# Designing a minibinder against tRNA 2-thiouridine synthesizing protein C

The target is tRNA 2-thiouridine synthesizing protein C from Desulfarculaceae.

Target sequence: MEGIERVCILVNEPQDSWEGLRSTLGLLVENLWGACFFIDTTIELPAEKSEEEFQENLEMLDDLEGECYTNVKANADRFEFLEYLSLEEMVEKIKTYQIIVPF

Starting binder sequence: SSLAAAKLYILALKLLFKIAKKKKGSNILARFLKITEEEIKKAVKENYDKYKEIDPDITEEEAIKLVIDIWREYSKNIERHFFR

Computed backbone of the complex, before any changes:
């Protein structure tokens, strides 16, 4: 698939978790190879969003063949479709992406 | 160590995007391209204790070079994809 760009979104503040995940879904809808990395952060949701909604969006991202990673084990234990990677593994994965977008 | 290198890489990225977020403009990627080496040097100097905490042997000059190298690499990726 020549010409497809690999873009990842970094979430490193708890309050950015929802927007970060939603933006990753937006990349996948645009036919880009997208991933979301939750780095050194807990996951915090806006008052109007539920944990069930966040979980549903992770499932949707997985259905679209996107990737979600975290180096915080509690995040991966808390949610399905959010894979734990050590920080070293995470950095190696991040380096495979051509564009990094922070949230 | 490999863990130290990973921590330094993430710290450098966080610093660069912190600088970019402070800049005026509509697009974070365009703002990233506007970062200057002088801004990097200042930011690294202000945060040098964090770099030494990860690698006690790192000099200020080495920390500055690390962040500049990462900034140049991602700037080339941005230019390739958006200004080609």
């Amino acid at each position: 698939m020549e010409g497809i760009e690999r873009v990842c979104i970094l979430v490193n503040e708890p309050q950015d978790s929802w927007e970060g995940l939603r933006s990753t879904l937006g990349l996948l809808v645009e036919n880009l190879w997208g991933a979301c990395f939750f780095i050194d952060t807990t996951i915090e949701l806006p008052a109007e969003k539920s944990e069930e909604e966040f979980q549903e969006n992770l499932e949707m991202l997985d259905d679209l063949e996107g990737e979600c990673y975290t180096n915080v084990k509690a995040n991966a234990d808390r949610f399905e479709f959010l894979e734990y990677l050590s920080l070293e593994e995470m950095v190696e994965k991040i380096k495979t992406y051509q564009i990094i977008v922070p949230f | 160590s490999s863990l130290a290198a990973a921590k330094l890489y993430i710290l450098a990225l966080k610093l660069l995007f912190k600088i970019a977020k402070k800049k005026k403009g509509s697009n974070i990627l365009a703002r990233f391209l506007k970062i200057t080496e002088e801004e990097i040097k200042k930011a690294v100097k202000e945060n040098y204790d964090k770099y030494k905490e990860i690698d006690p042997d790192i000099t200020e000059e080495e920390a500055i070079k690390l962040v500049i190298d990462i900034w140049r690499e991602y700037s080339k990726n941005i230019e390739r994809h958006f200004f080609r």

All structures and outcomes here are computational predictions about the interface, not measurements.

## Binder helices 1 and 4

Problem: What does V67A, in helix 4, do to the starting design?

Solution: Predicted stability is essentially unchanged, so the start remains the running best. Neither valine nor alanine keeps a hold on the target. The binder does shift, gaining contact around target V101 and P102 and losing some at L87 and E88.

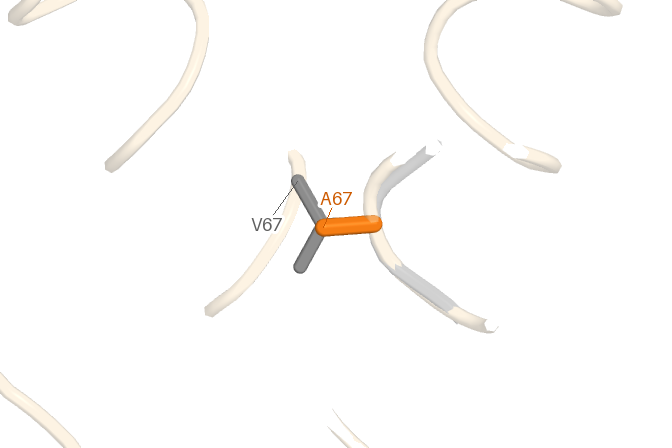
V67A, with the old binder laid onto the new pose: the old side chain is gray, the new one orange, and target residues, blue in close-ups, are too distant to draw. These views use one predicted model apiece and draw its polar contacts as dashes; a bond that most other predictions lack is treated as absent in the text.

Problem: How do the bulkier rings of L13F+F17W fare in helix 1?

Solution: The calculation is indifferent, and the pair is dropped. Binder F13 keeps target I100 and adds P102, while binder W17 keeps P102 but loses I100. Hydrophobic contact seems mostly to be redistributed.

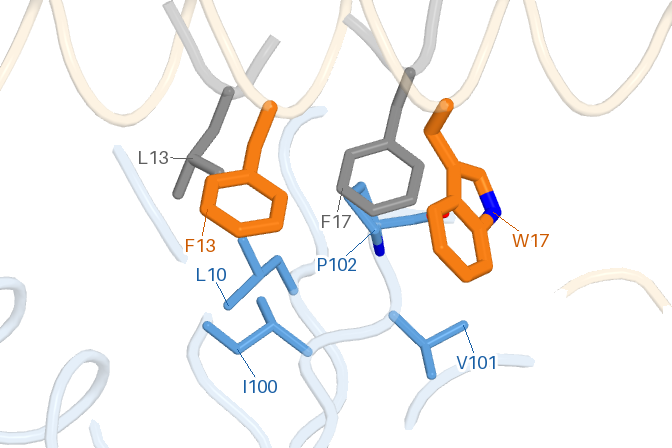
L13F+F17W beside target L10, I100, V101 and P102.

Problem: What happens with R80H in helix 4?

Solution: It is predicted to destabilize the complex. Binder R80 has no consistent target partner at this stage, yet the variant cannot be placed reliably. The contacts do not explain why.

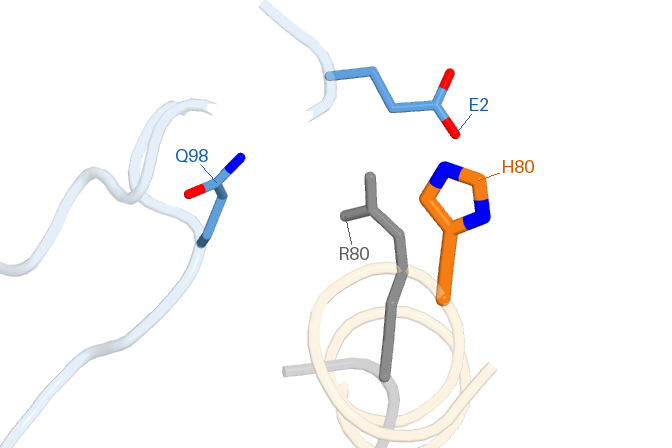
R80H with target E2 and Q98.

Problem: What about the opposite swap next door, H81R?

Solution: The calculation strongly favors it, making this the running best. Binder H81 lies against target E5 and Q98, whereas arginine lies against E5 and I99. Its long chain and positive tip plausibly suit a hydrophobic residue beside an acidic one. Elsewhere, binder I28 gains target P102, and binder Y74 gains target Q98.

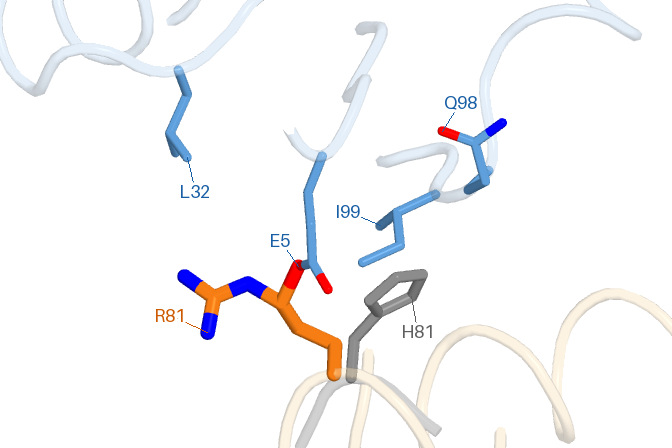
H81R among target E5, L32, Q98 and I99.

## The target surfaces around V91 and I99

Problem: How does Y9H, in helix 1, compare with the running best?

Solution: It is computed to be highly unfavorable. Binder Y9 rests on V91 and K95 in a target helix, and the histidine variant has no dependable pose. A smaller, more polar ring may cover that surface poorly.

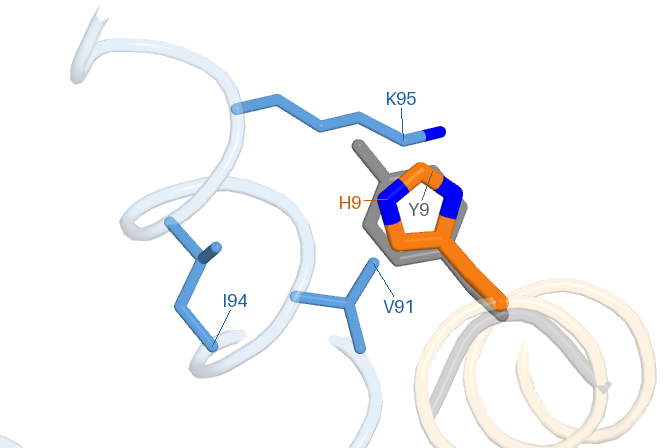
Y9H laid onto the earlier design's pose, with target V91, I94 and K95.

Problem: What comes of L3V+L13M, both in helix 1?

Solution: The pair is predicted to destabilize the complex severely. Beforehand, binder L3 contacts target L87 and E88, and binder L13 contacts target I100. Afterward, the binder's placement is uncertain. Both mutations preserve hydrophobicity, which suggests shape matters, but their effects cannot be separated here.

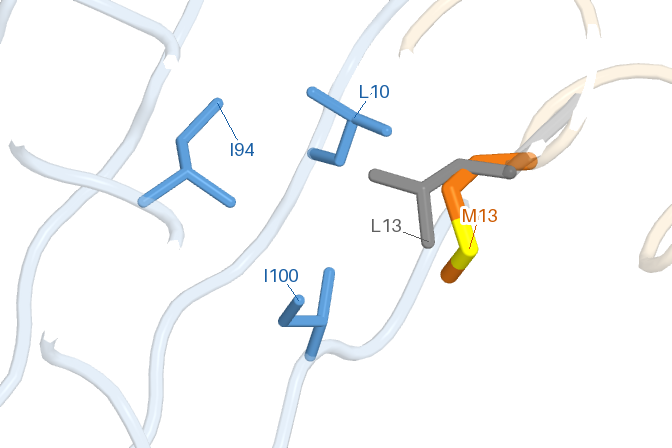
L13M near target L10, I94 and I100.

Problem: Does S2L+R81V, in helices 1 and 4, help or hurt?

Solution: It is disfavored by the calculation. Binder L2 presses against target E88, which serine only grazes, and binder V81 retains target E5 and I99. Losing the positive charge near E5 could be the cost, though neither mutation is tested alone.

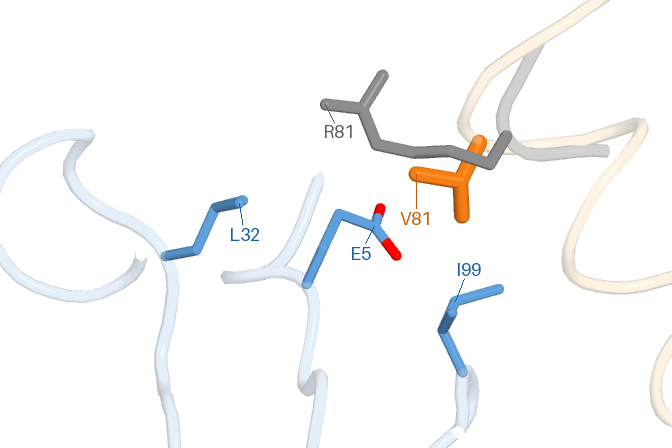
R81V with target E5, L32 and I99.

Problem: What does A6V do in helix 1?

Solution: It is strongly disfavored by the calculation. Binder A6 nestles among target L87, E88 and V91, but valine makes no lasting contact. The binder shifts toward target V101 through F103, while its L3 leaves target L87 and E88 and its Y9 leaves target V91. The site probably lacks room for a branched side chain.

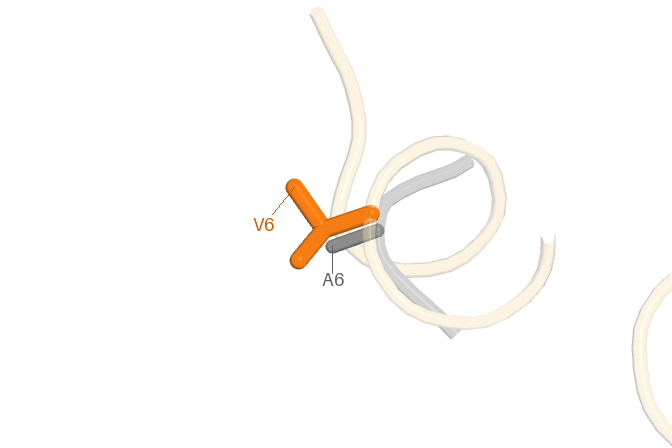
A6V, with the old binder laid onto the new pose and no target residue near enough to draw.

Problem: How do two new aromatics in helix 1, A6F+K21Y, fare?

Solution: They are computed to be very unfavorable. The mutations replace the alanine facing the target helix and a lysine touching target P102, and no trustworthy pose emerges. Crowding at binder position 6 would agree with A6V, although K21Y may contribute.

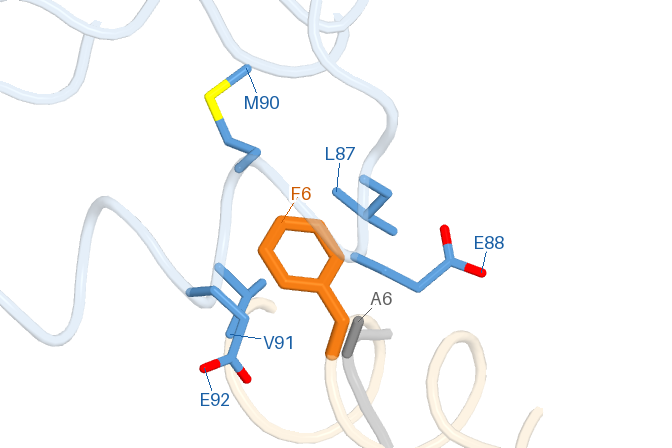
A6F laid onto the earlier design's pose, with target L87, E88, M90, V91 and E92.

Problem: What is the effect of L3H+R81N, in helices 1 and 4?

Solution: The calculation disfavors it heavily. Binder L3 normally meets target L87 and E88, and binder R81 meets target E5 and I99. The variant's pose is too uncertain to interpret. Lost hydrophobic surface, lost charge or both could be responsible, and the running best still carries only H81R.

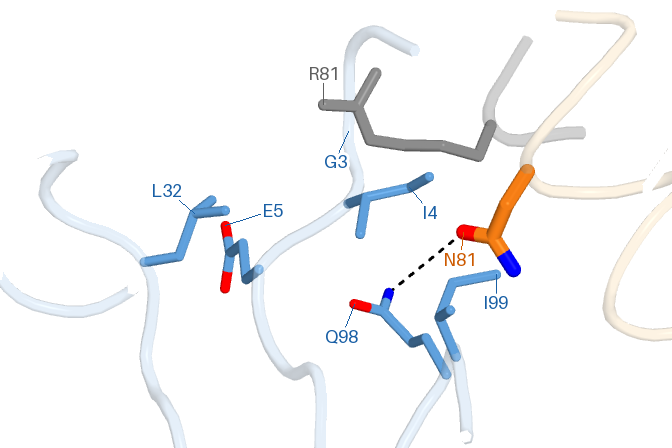
R81N with nearby target residues, including E5, L32, Q98 and I99.

## The target's C-terminal stretch and nearby E5

Problem: What follows from A20M+I28R, in helices 1 and 2?

Solution: The pair is predicted to stabilize the complex, and both mutations join the running best. Binder M20 reaches target P102, whereas alanine has no regular partner. Binder I28 only packs against P102, but R28 hydrogen-bonds to that residue's backbone and lies along target V101 and F103. Longer side chains appear to suit this exposed end of the target, though neither can take sole credit. Other contacts rearrange too: binder K14 gains target D40, for example, while binder L13 loses its packing against target I100.

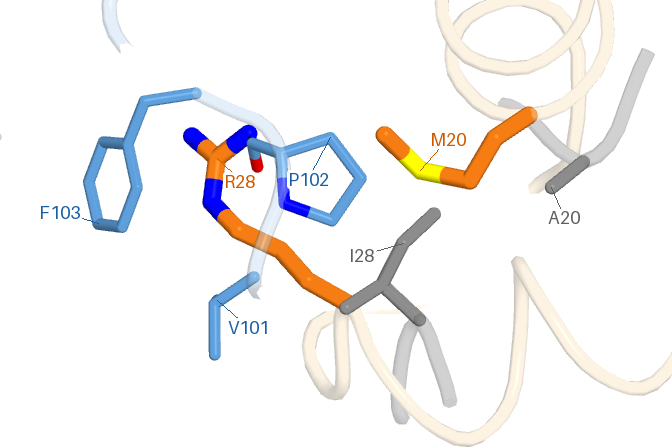
A20M+I28R beside target V101, P102 and F103.

Problem: In this new background, what does reverting helix 4 with R81H do?

Solution: The reversion is computed to be unfavorable. Histidine keeps target E5 but gives up I99, echoing the earlier comparison and supporting the idea that arginine's reach and charge are useful here.

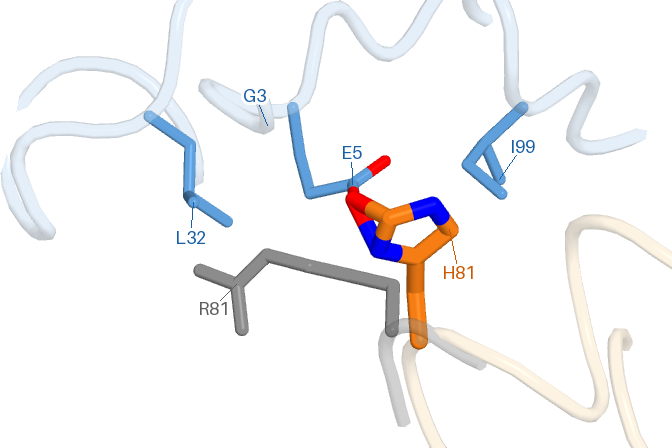
R81H with target G3, E5, L32 and I99.

Problem: How does a charge reversal in helix 2, R28E, turn out?

Solution: It is predicted to destabilize the complex. Glutamate only brushes target V101 and P102, losing arginine's packing and its hydrogen bond to the P102 backbone. A likely reason is that a carboxylate cannot donate a hydrogen bond to a carbonyl, and the side chain is shorter too. The salt bridge from binder K21 to target D16 also disappears.

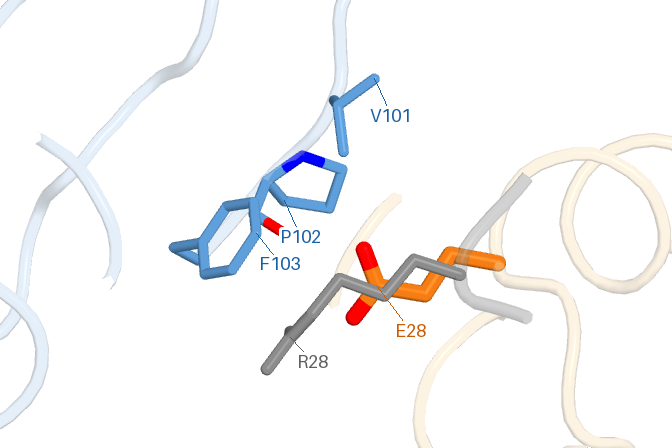
R28E near target V101, P102 and F103.

Problem: What happens with I78L+R81E in helix 4?

Solution: The calculation disfavors the pair. Binder position 78 touches target I99 either way, but binder E81 loses I99 and puts a negative charge beside target E5. Repulsion is a reasonable suspect, though the trial does not isolate it. Hydrogen bonds from binder S2 and the L3 backbone to target E88 are lost as well.

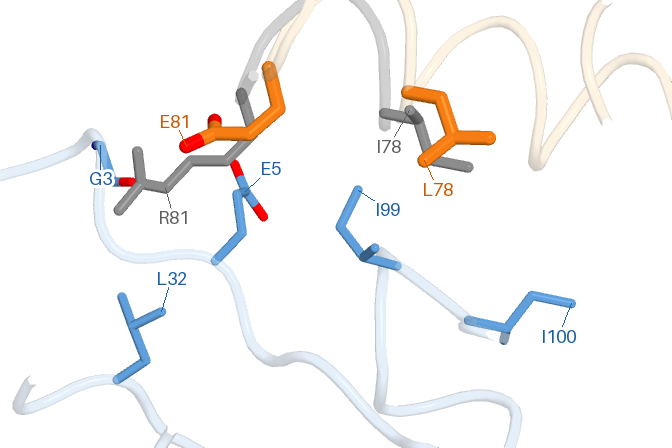
I78L+R81E among target G3, E5, L32, I99 and I100.

Problem: What does R80P do near the end of helix 4?

Solution: Proline is computed to be unfavorable. In the running best, binder R80 now forms a salt bridge with target E5, and proline offers no persistent contact in its place. It may also disturb the helix. The bridge may not be the whole story, since R80H is disfavored in a background without it.

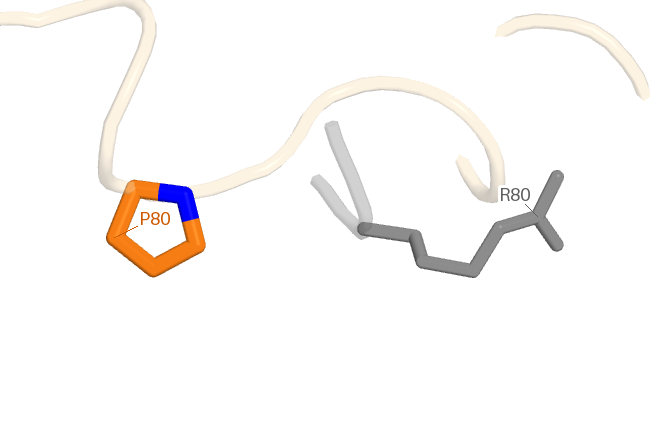
R80P, with the old binder laid onto the new pose and no target residue within drawing range.

## The middle of binder helix 1 and neighboring helix 2

Problem: How does Y9T fare in helix 1?

Solution: It is predicted to destabilize the complex greatly. Threonine still touches target V91 but no longer reaches K95, and binder R28 loses target V101. Together with Y9H, this suggests that the site needs tyrosine's length and broad ring.

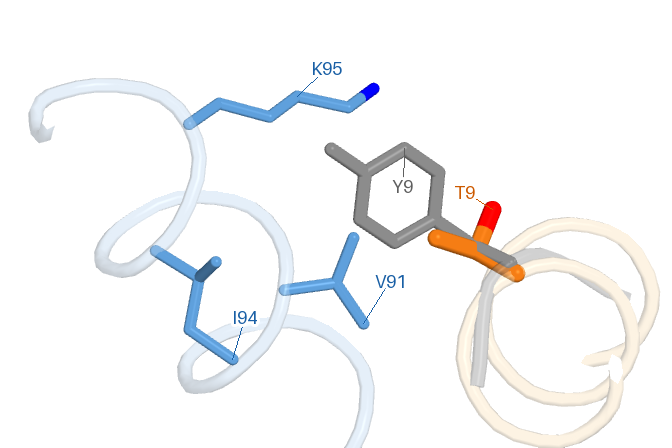
Y9T beside target V91, I94 and K95.

Problem: What does L13M, in helix 1, do on its own?

Solution: The calculation strongly disfavors it. Methionine settles against target I100, where leucine only skims target L10 and I100. However, binder K7 and I10 both lose target L87, and binder F32 loses target I100. The local gain seems to come at the neighbors' expense. Bulk alone is an unlikely cause, since phenylalanine is tolerated in L13F+F17W.

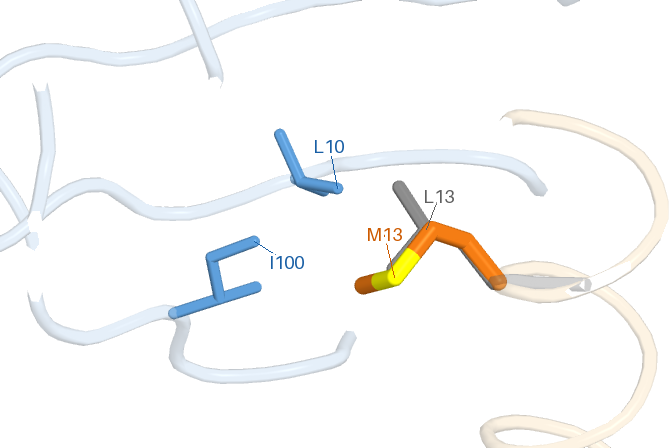
L13M with target L10 and I100.

Problem: What about R28P+R84Q, in helix 2 and the binder's tail?

Solution: This combination is computed to be unfavorable. Binder P28 makes only glancing contact with target V101 and P102, without arginine's backbone hydrogen bond or F103 packing. Neither residue at binder position 84 engages the target consistently, so position 28 is the likelier cause, in line with R28E.

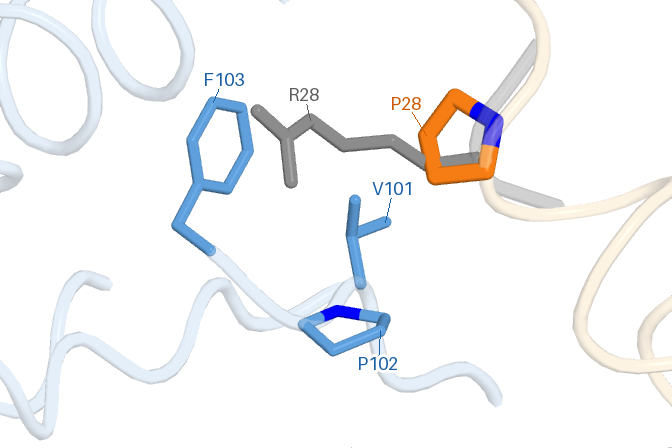
R28P near target V101, P102 and F103.

Problem: What results from F17K, which trades a ring for a charge in helix 1?

Solution: It is predicted to stabilize the complex and joins the running best. Binder F17 lies against target L10, I100 and P102. Lysine keeps P102, packs against target N12 and F103, hydrogen-bonds to N12 and the F103 backbone, and forms a salt bridge with target D16. The position apparently borders both hydrophobic and polar surface, suiting a carbon chain with a charged tip. Binder L13 also gains target L10, and binder R28 forms a salt bridge with target E19.

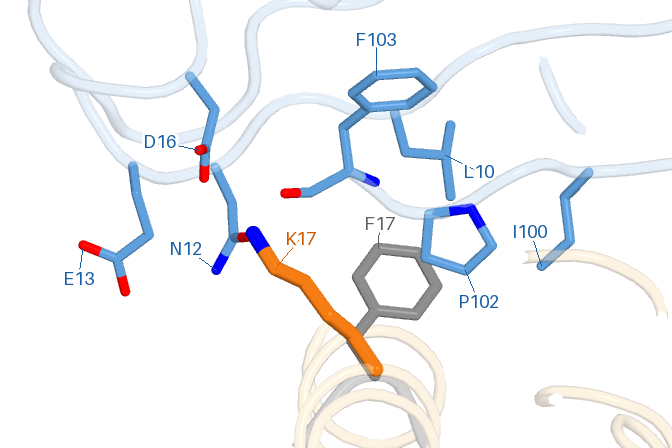
F17K among target L10, N12, E13, D16, I100, P102 and F103.

## The whole interface

The best design overall carries F17K+A20M+I28R+H81R and is strongly favored over the start by the calculation.

Final binder sequence: SSLAAAKLYILALKLLKKIMKKKKGSNRLARFLKITEEEIKKAVKENYDKYKEIDPDITEEEAIKLVIDIWREYSKNIERRFFR

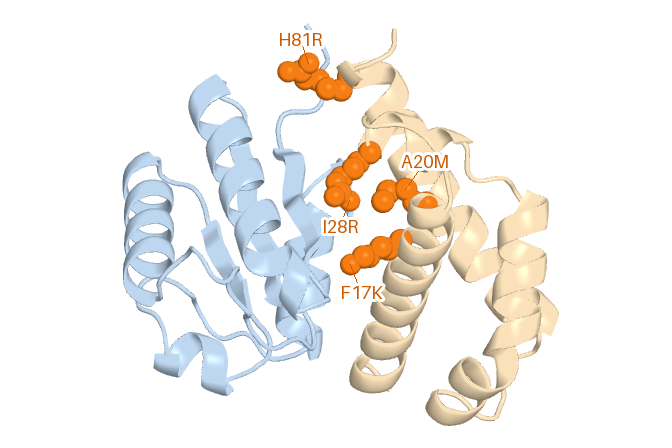
The final complex, with the target pale blue, the binder pale orange and side chains that differ from the start shown as orange spheres.

Against the target helix bearing L87, E88, V91 and K95, the predictions favor a close fit: binder L3, a small A6 and a large aromatic Y9. Nearby, binder I10 covers target I39 and V91, and leucine is preferred to methionine at binder position 13.

Around target V101 through F103, they favor long, positive hydrogen-bond donors. Binder K17 and R28 engage the backbone there while pairing with target D16 and E19, respectively. Binder M20, introduced only alongside R28, adds packing against target P102.

Along target Q98 through I100, binder F32, Y74, I78 and F82 supply hydrophobic contact, and binder N77 hydrogen-bonds to the backbone. Arginine is preferred at binder positions 80 and 81, near target E5, although in the final model R81 retains only its packing against target I99.

The predictions argue against enlarging binder position 6, shrinking position 9, placing acids at 28 or 81, and putting proline at 28 or 80, with the caveat that R81E and R28P are seen only in pairs.